# Side-chain preferences of a helical minibinder against famh-136

## The starting interface

The starting design is a 73-residue minibinder that lays its second helix along the helices of the FAM161 homolog famh-136, from Rhabditida. Its first helix and its loops add peripheral contacts. All structures and rankings here are computed estimates of interface quality, and none has been tested by experiment.

Target sequence: MSNSTMEATQMKVKLAVDEMIDDLDKTYLRDMQKSMFQCSARCCDNKKTTRDAVENCVESCNDGMKKAQGYLEKELGGLQDQLSRCAMTCYDKLVQQFGPDVNKYSESQKLSFNEKLDSCVSVCADDHIKLIPAIKKRFAKNT

Starting binder sequence: MIDFLGLVSPEEVREELKEVREEKKERRKRRKERRKKSGSFSLEDIYERLSDLRDDFKLDIDEIFLERMAKSI

The predicted pose of the binder on its target:
Amino acid sequence: MSNSTMEATQMKVKLAVDEMIDDLDKTYLRDMQKSMFQCSARCCDNKKTTRDAVENCVESCNDGMKKAQGYLEKELGGLQDQLSRCAMTCYDKLVQQFGPDVNKYSESQKLSFNEKLDSCVSVCADDHIKLIPAIKKRFAKNT
Amino acid sequence: MIDFLGLVSPEEVREELKEVREEKKERRKRRKERRKKSGSFSLEDIYERLSDLRDDFKLDIDEIFLERMAKSI
Repeated sequence: MSNSTMEATQMKVKLAVDEMIDDLDKTYLRDMQKSMFQCSARCCDNKKTTRDAVENCVESCNDGMKKAQGYLEKELGGLQDQLSRCAMTCYDKLVQQFGPDVNKYSESQKLSFNEKLDSCVSVCADDHIKLIPAIKKRFAKNT
Repeated sequence: MIDFLGLVSPEEVREELKEVREEKKERRKRRKERRKKSGSFSLEDIYERLSDLRDDFKLDIDEIFLERMAKSI
């Protein structure tokens, strides 16, 4: 039986995202990095240009990587936003069930509330991890 | 007299990122200990825990791309 505590839930999301990033690295990012370094090497060939011109040339070689970085930030930010909304819904539904004054819960109610909350958020995480294959496809198409 | 230009090497950037990660780890450890002592399960606590994931993702992305971008010498 998988551990459904909030800590275990955070870890499984982090591990799933780490796995996605490793896959994107092997499939796309290393080739982009190779192309970027080849571009930068060419910037240094002309010794008649100024230091500022070389710096600007090298910086422009980063444009593909900057686009990929921004796109990945957008996708993971959206995933996190959706997960947070799902967890907030879990909490609000439980407050409806147990009552609005969280400070008045008995120790038994606190334990039950927390167990149900951890379970609900764990399901949220599982559902959002299933979105990772689509994120990878969009990354490949848009970078 | 020798003029000196302040340059940040890749090794120095890696060391700074390690220090940032260690400081964040220690801060999270202290927050976790406070939650255990208080027994907190407020909406703010849930948001804080999930915000740690967002911070980790952002830091991980920043490190990956910082290490990979070309830099002028």

At the beginning of the second helix, binder Leu43, Ile46 and Tyr47 cover a patch formed by target Met88 and Tyr91. In the middle, binder Phe57 and Ile61 meet target Val17, Leu72 and Leu76, and farther along binder Phe65 rests on target Leu29 and Met65. Every mutation is in the binder, and the contact partners named for it belong to the target. Each mutant is made from, and compared with, the best design so far, called the reference.

## Around target Met6, Ser84 and Met88

In p.Ile46Leu + p.Lys71Tyr, the original isoleucine lies against target Tyr91 and Leu117, while the lysine only grazes Val58. The mutant is superior by the score and becomes the reference. Leu46 contacts target Met6, Ala87 and Tyr91, whereas Tyr71 finds no stable partner. Leucine's branching may suit this nonpolar patch, although the two effects are not separated.

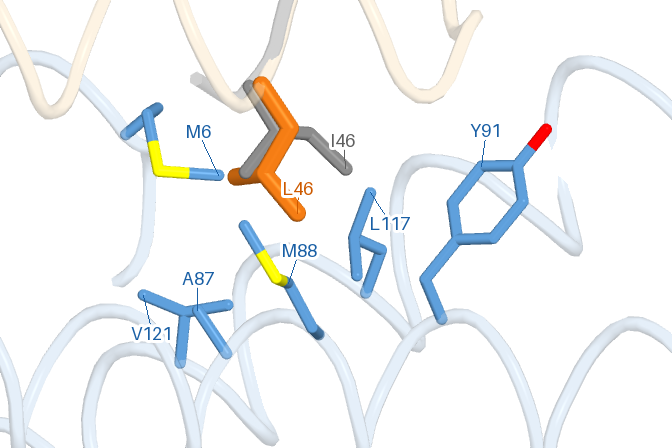
Binder p.Ile46Leu near target Met6, Ala87, Tyr91 and Leu117, with the old side chain gray, the new one orange and target residues blue. These views use one predicted model apiece and draw its polar contacts as dashes; the text follows the consensus of the predictions, so the two can differ.

The mutation p.Arg49Phe replaces an arginine that rests on target Met6 and shares a backbone hydrogen bond with Gln10. It is predicted to be beneficial and is carried forward. Phe49 contacts target Met6, Thr9, Gln10 and Val121, and its ring probably covers this uncharged surface better than a flexible, charged chain.

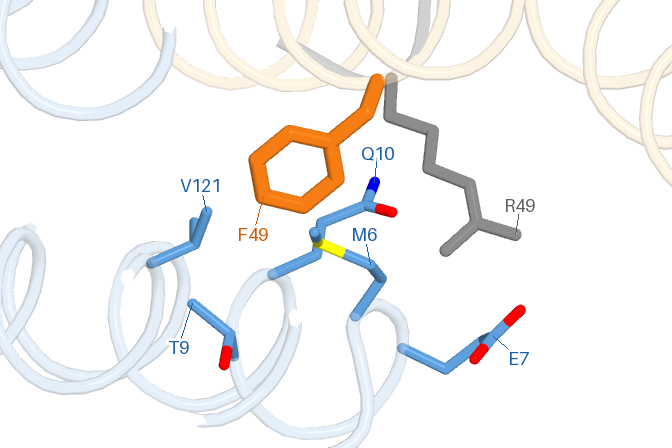
Binder p.Arg49Phe beside target Met6, Thr9, Gln10 and Val121.

Binder Tyr47 touches target Met88, and binder Leu50 sits on Ser84 with a backbone hydrogen bond to Gln80. Altering both, in p.Tyr47Phe + p.Leu50Pro, is predicted to be strongly deleterious. The new residues keep those partners, but the pose shifts and binder Leu43 leaves target Met88. Proline, which lacks the amide hydrogen a helix needs, is the likelier cause.

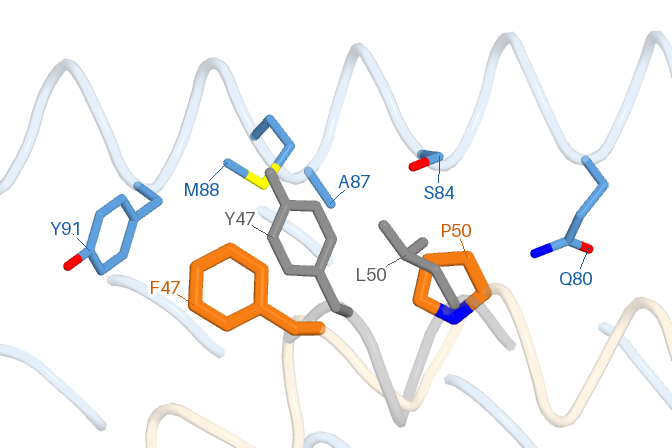
Binder p.Tyr47Phe + p.Leu50Pro near target Gln80, Ser84 and Met88.

The single mutation p.Tyr47Ile exchanges the ring on target Met88 for a branched aliphatic group. The predicted effect is neutral, and the reference keeps tyrosine. Ile47 also reaches target Met88, suggesting that this contact needs neither ring nor hydroxyl.

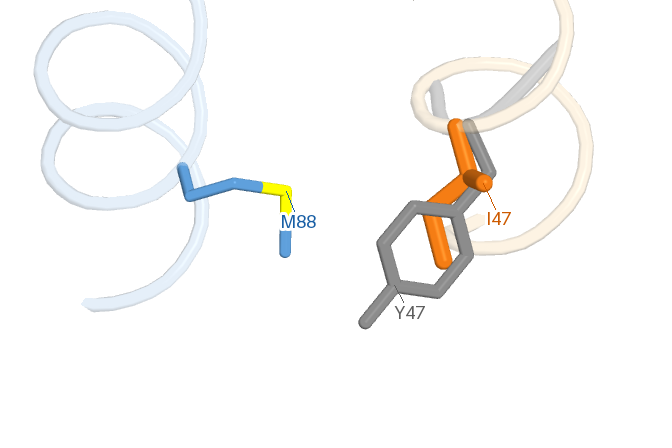
Binder p.Tyr47Ile beside target Met88.

The mutant p.Leu46Phe + p.Leu50Gln + p.Phe57Arg alters the leucine on target Ala87, Met88 and Tyr91, the leucine on Ser84, and the ring among Val13, Val17, Leu76, Leu79 and Gln80. By the score it is far inferior. Phe46 trades target Tyr91 for Leu117, Gln50 hydrogen-bonds to Ser84, and Arg57 forms a salt bridge with Asp18 but gives up Val13, Leu79 and Gln80. The polar bonds apparently fail to repay the lost packing, though no single mutation can be blamed.

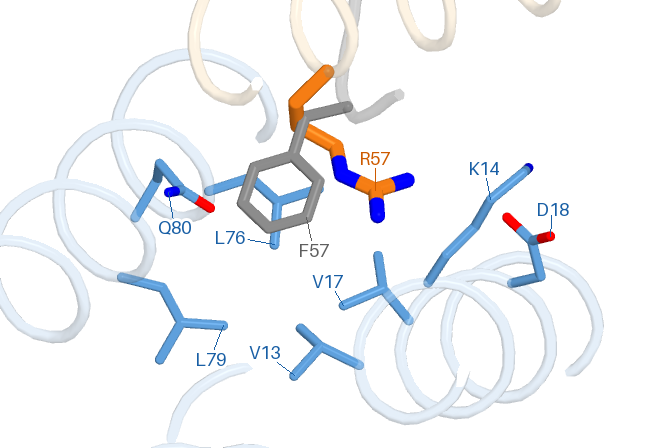
Binder p.Phe57Arg among target Val13, Val17, Asp18 and Leu76.

With p.Phe49Ala, the ring covering target Met6, Thr9, Gln10 and Val121 is cut back to a methyl group. The prediction is deleterious. Ala49 makes only a backbone hydrogen bond to target Gln10, which supports the inference that this site rewards a broad nonpolar surface.

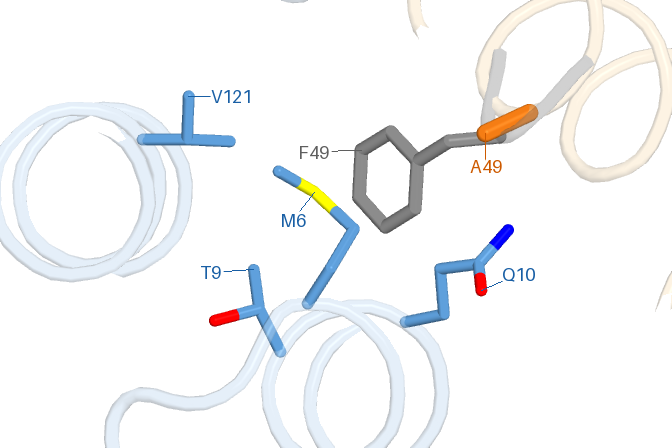
Binder p.Phe49Ala near target Met6, Thr9, Gln10 and Val121.

The mutation p.Leu50Tyr enlarges the residue lying on target Ser84. This mutant is inferior by the score. Tyr50 spreads onto target Gln80, Leu83, Ala87 and Val121, while binder Ile64 and Arg68 lose target Leu29. The bulkier ring may disturb the seating of the helix farther along.

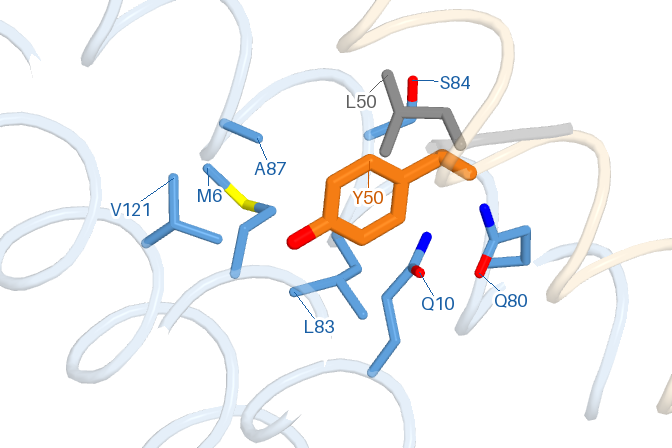
Binder p.Leu50Tyr among target Gln80, Leu83, Ser84, Ala87 and Val121.

## Along the second helix, from target Leu29 to Asp92

In p.Phe49Val + p.Ile64Trp + p.Phe65Glu, the affected residues are the ring on target Met6, the isoleucine on Ile21, Asp25 and Leu29, and the ring on Leu29, Met65, Ala68 and Gln69. A large deleterious effect is predicted. The pose moves: Val49 retains target Met6 and Gln10, Trp64 only Leu29, and Glu65 merely brushes Gln69. A carboxylate probably suits that largely nonpolar site poorly, but all three positions lose packing.

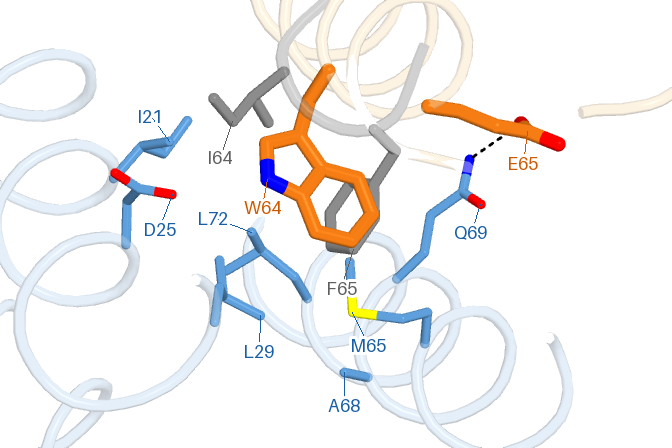
Binder p.Ile64Trp + p.Phe65Glu near target Ile21, Leu29, Met65 and Gln69.

Two leucines change in p.Leu43Lys + p.Leu53Asn, the first lying on target Met88 and Tyr91, the second on Gln10, Val13 and Leu83. The pair is predicted to be beneficial and defines the new reference. Lys43 preserves the packing, adding a backbone hydrogen bond to target Tyr91 and a salt bridge with Asp92, while Asn53 hydrogen-bonds to Gln10. Either may help, since each matches a polar neighbor and lysine's long stem can still do a leucine's work.

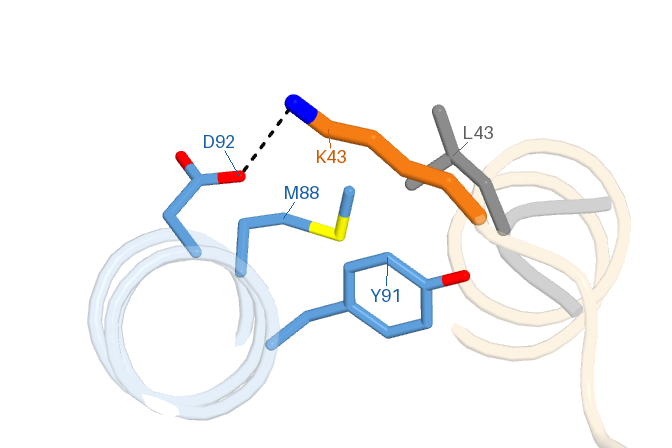
Binder p.Leu43Lys beside target Met88, Tyr91 and Asp92.

The mutant p.Lys37Ala + p.Arg54Lys changes a lysine with no lasting target contact and an arginine that meets Gly77 and Gln80 and pairs with Asp81. It is comparable by the score and is not retained. Ala37 remains free and Lys54 reproduces the arginine's contacts, so either cation seems adequate.

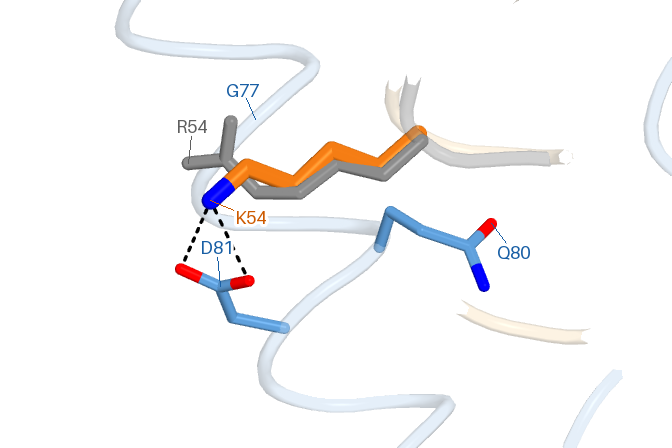
Binder p.Arg54Lys beside target Gly77, Gln80 and Asp81.

Binder Asn53 bonds to target Gln10, and binder Ile61 contacts Leu72, Glu73 and Leu76. Their replacement in p.Asn53Thr + p.Ile61Val is markedly inferior by the score. Thr53 abandons target Gln10 for Gln80, and the shorter Val61 no longer reaches Leu76. Either loss could matter.

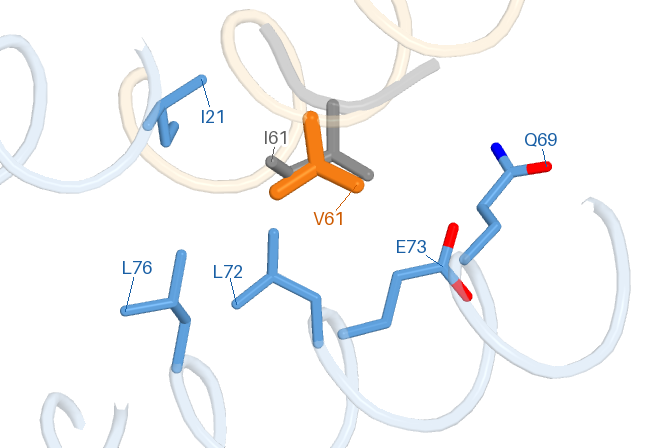
Binder p.Ile61Val near target Leu72, Glu73 and Leu76.

In p.Leu50Ile + p.Phe57Met, the leucine starts on target Ser84, Ala87 and Met88, and the phenylalanine on Val13, Val17 and Gln80. The combination is predicted to be deleterious. Ile50 loses target Met88 and Met57 loses Val13, suggesting that shape matters here as well as hydrophobicity.

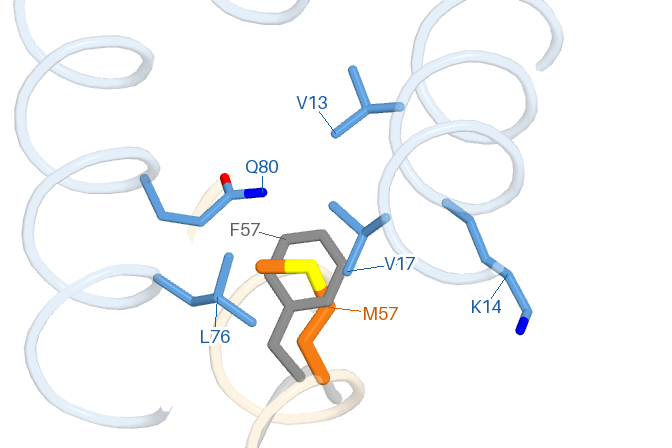
Binder p.Phe57Met near target Val13, Val17 and Gln80.

The pair p.Arg35Asn + p.Asp60Glu replaces an arginine salt-bridged to target Glu7 and an aspartate close to the like charge of target Asp18. The score places it as inferior. Asn35 has no persistent contact and Glu60 remains near target Asp18, so an attraction is probably sacrificed without relieving a repulsion.

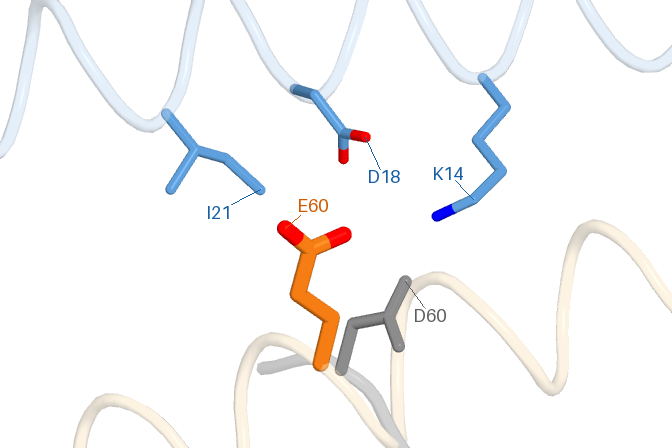
Binder p.Asp60Glu near target Lys14, Asp18 and Ile21.

The mutant p.Arg54Lys + p.Asp56Leu + p.Arg68Tyr alters the arginine paired with target Asp81, an aspartate skimming Gln10, and an arginine that pairs with Asp25 and contacts Gln33 and Met65. It is superior by the score, and all three mutations enter the reference. Lys54 keeps its salt bridge, Leu56 has no regular partner, and Tyr68 hydrogen-bonds to target Asp25 while packing against Leu29, Gln33 and Met65. Tyrosine's ring and hydroxyl plausibly suit this mixed surface, although its contribution is not isolated.

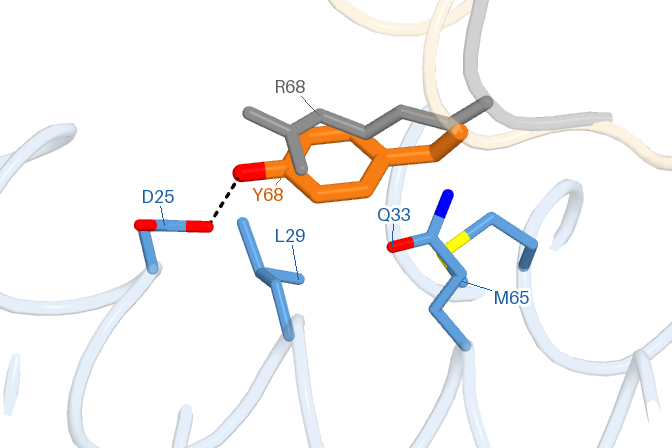
Binder p.Arg68Tyr among target Asp25, Leu29, Gln33 and Met65.

## The surface near target Leu72 and the flanking loops

In p.Ile61Val + p.Tyr71Ala, the isoleucine initially contacts target Ile21, Leu72, Glu73 and Leu76, and the tyrosine scarcely meets Val58. The mutant is predicted to be neutral, leaving the reference in place. Val61 holds only target Leu72 and Glu73, and Ala71 is unengaged. This tolerance of valine points to Thr53 as the main liability in the earlier pairing, although the backgrounds differ.

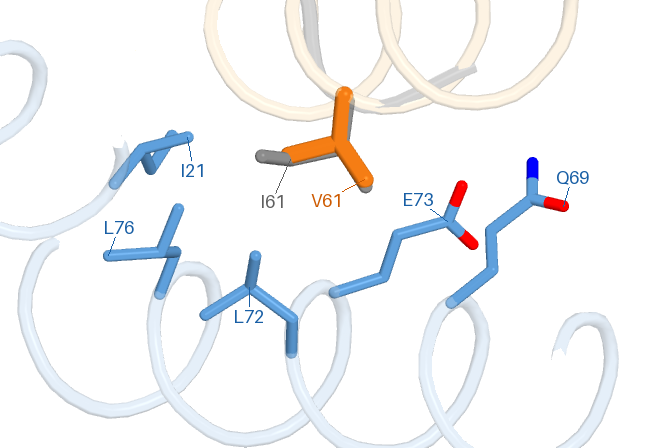
Binder p.Ile61Val near target Ile21, Leu72, Glu73 and Leu76.

The mutations p.Phe49Lys + p.Phe65Tyr change one ring on target Met6 and Glu7 and another on Leu29, Met65, Ala68, Gln69 and Leu72. The result is far inferior by the score. The complex cannot be modelled reliably, so no new contacts can be assigned. Added polarity at two nonpolar anchors is a possible explanation.

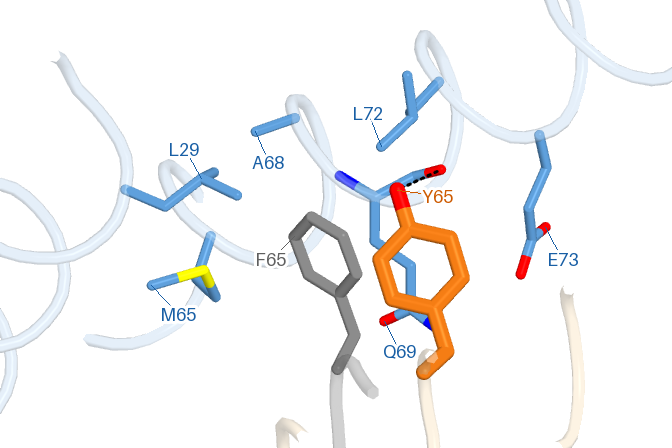
Binder p.Phe65Tyr with target Leu29, Met65, Ala68, Gln69 and Leu72.

With p.Asn53Glu + p.Ile61Tyr, the asparagine bonded to target Gln10 becomes acidic and the isoleucine between Ile21, Leu72 and Leu76 becomes aromatic. The prediction is strongly deleterious. Glu53 touches target Gln10 without the hydrogen bond, and Tyr61 loses Ile21 and Leu72. Both larger side chains may fit poorly.

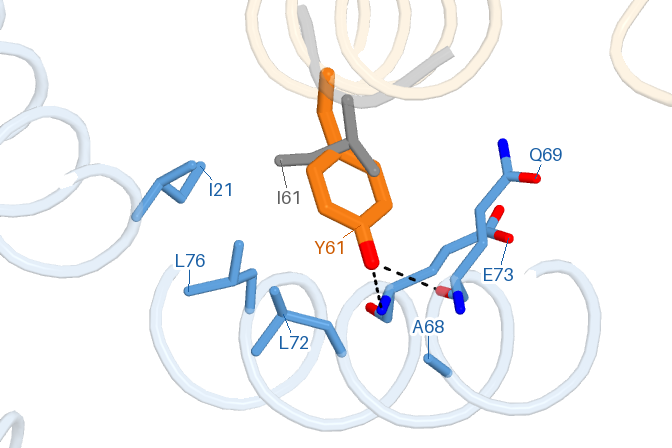
Binder p.Ile61Tyr near target Ile21, Leu72, Glu73 and Leu76.

The pair p.Ser42Gly + p.Asp45Gln concerns a loop serine that hardly touches target Tyr91 and a helical aspartate with no firm partner. It too is predicted to be highly deleterious. Gly42 makes a backbone hydrogen bond to target Asn114, and Gln45 contacts Met6 and bonds to Asp118. However, the pose shifts, and binder Ser38 and Gly39 lose their backbone bonds to target Lys110 and Asn114. The original pair may stabilize the start of the helix, as serine and aspartate often do.

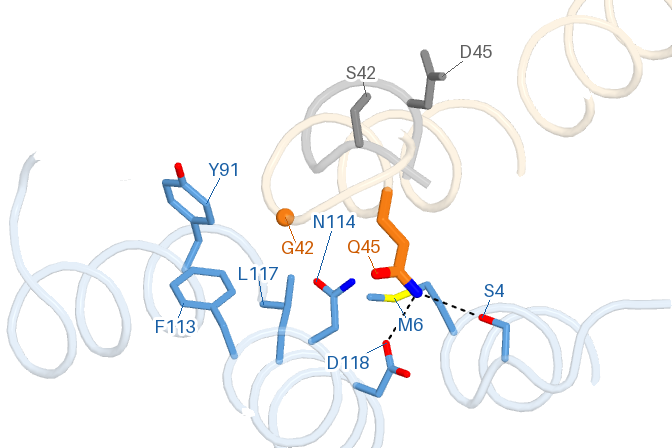
Binder p.Ser42Gly + p.Asp45Gln near target Met6, Tyr91, Asn114 and Asp118, with the old binder laid onto the new pose.

In p.Asp52Glu + p.Ser72Gln, the aspartate has no consistent contact, whereas the serine rests on target Glu55 and Val58. The mutant is inferior by the score. Glu52 stays free and Gln72 only grazes target Glu55, perhaps because the longer chain cannot nestle as serine does.

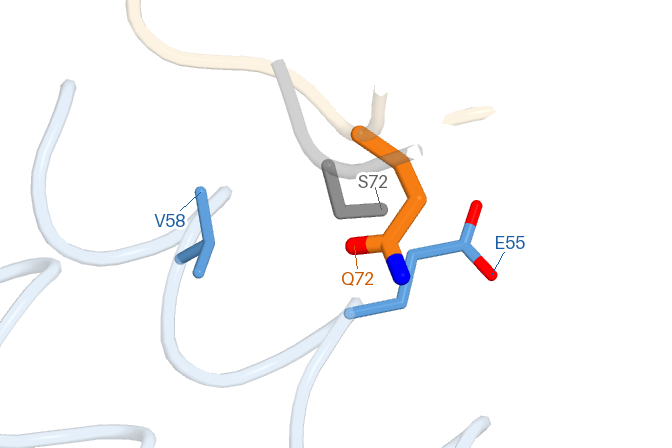
Binder p.Ser72Gln beside target Glu55 and Val58.

## What the target asks of a binder

The best design carries p.Leu43Lys + p.Ile46Leu + p.Arg49Phe + p.Leu53Asn + p.Arg54Lys + p.Asp56Leu + p.Arg68Tyr + p.Lys71Tyr. It is far superior to the start by the score, and its interface is predicted with confidence.

Final binder sequence: MIDFLGLVSPEEVREELKEVREEKKERRKRRKERRKKSGSFSKEDLYEFLSDNKDLFKLDIDEIFLEYMAYSI

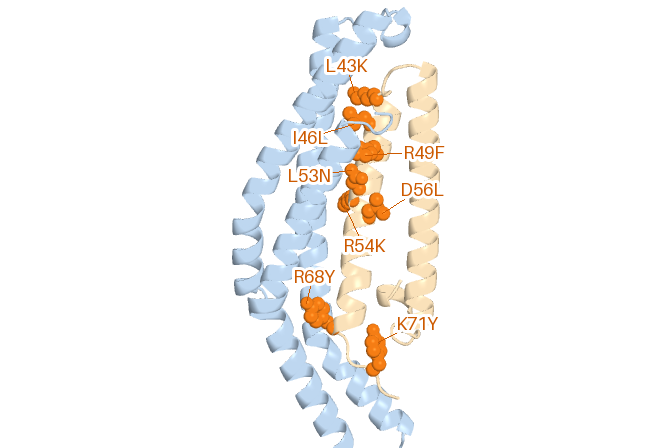
The final complex, with the target pale blue, the binder pale orange and side chains that differ from the start as orange spheres.

The predictions favor a well-fitted nonpolar stripe along the second helix. The clearest single preferences are binder Phe49 over arginine or alanine against target Met6, and binder Leu50 over tyrosine near target Ser84. Combined mutants also support binder Leu46 by target Tyr91, Phe57 by target Val13 and Val17, and Phe65 by target Leu29 and Met65. Binder position 61 accepts isoleucine or valine, position 47 accepts tyrosine or isoleucine, and position 71 appears to matter little.

Polar groups are favored where they meet a matching partner: binder Lys43 with target Asp92, Asn53 with target Gln10, either cation at 54 with target Asp81, and Tyr68 with target Asp25. The predictions argue against proline within the helix, charged replacements for the phenylalanine anchors, large rings at binder positions 50 and 61, and changing binder Ser42 and Asp45 together. Several of these warnings rest on combined mutations, and they show that a new hydrogen bond or salt bridge need not improve predicted binding when packing or pose is lost.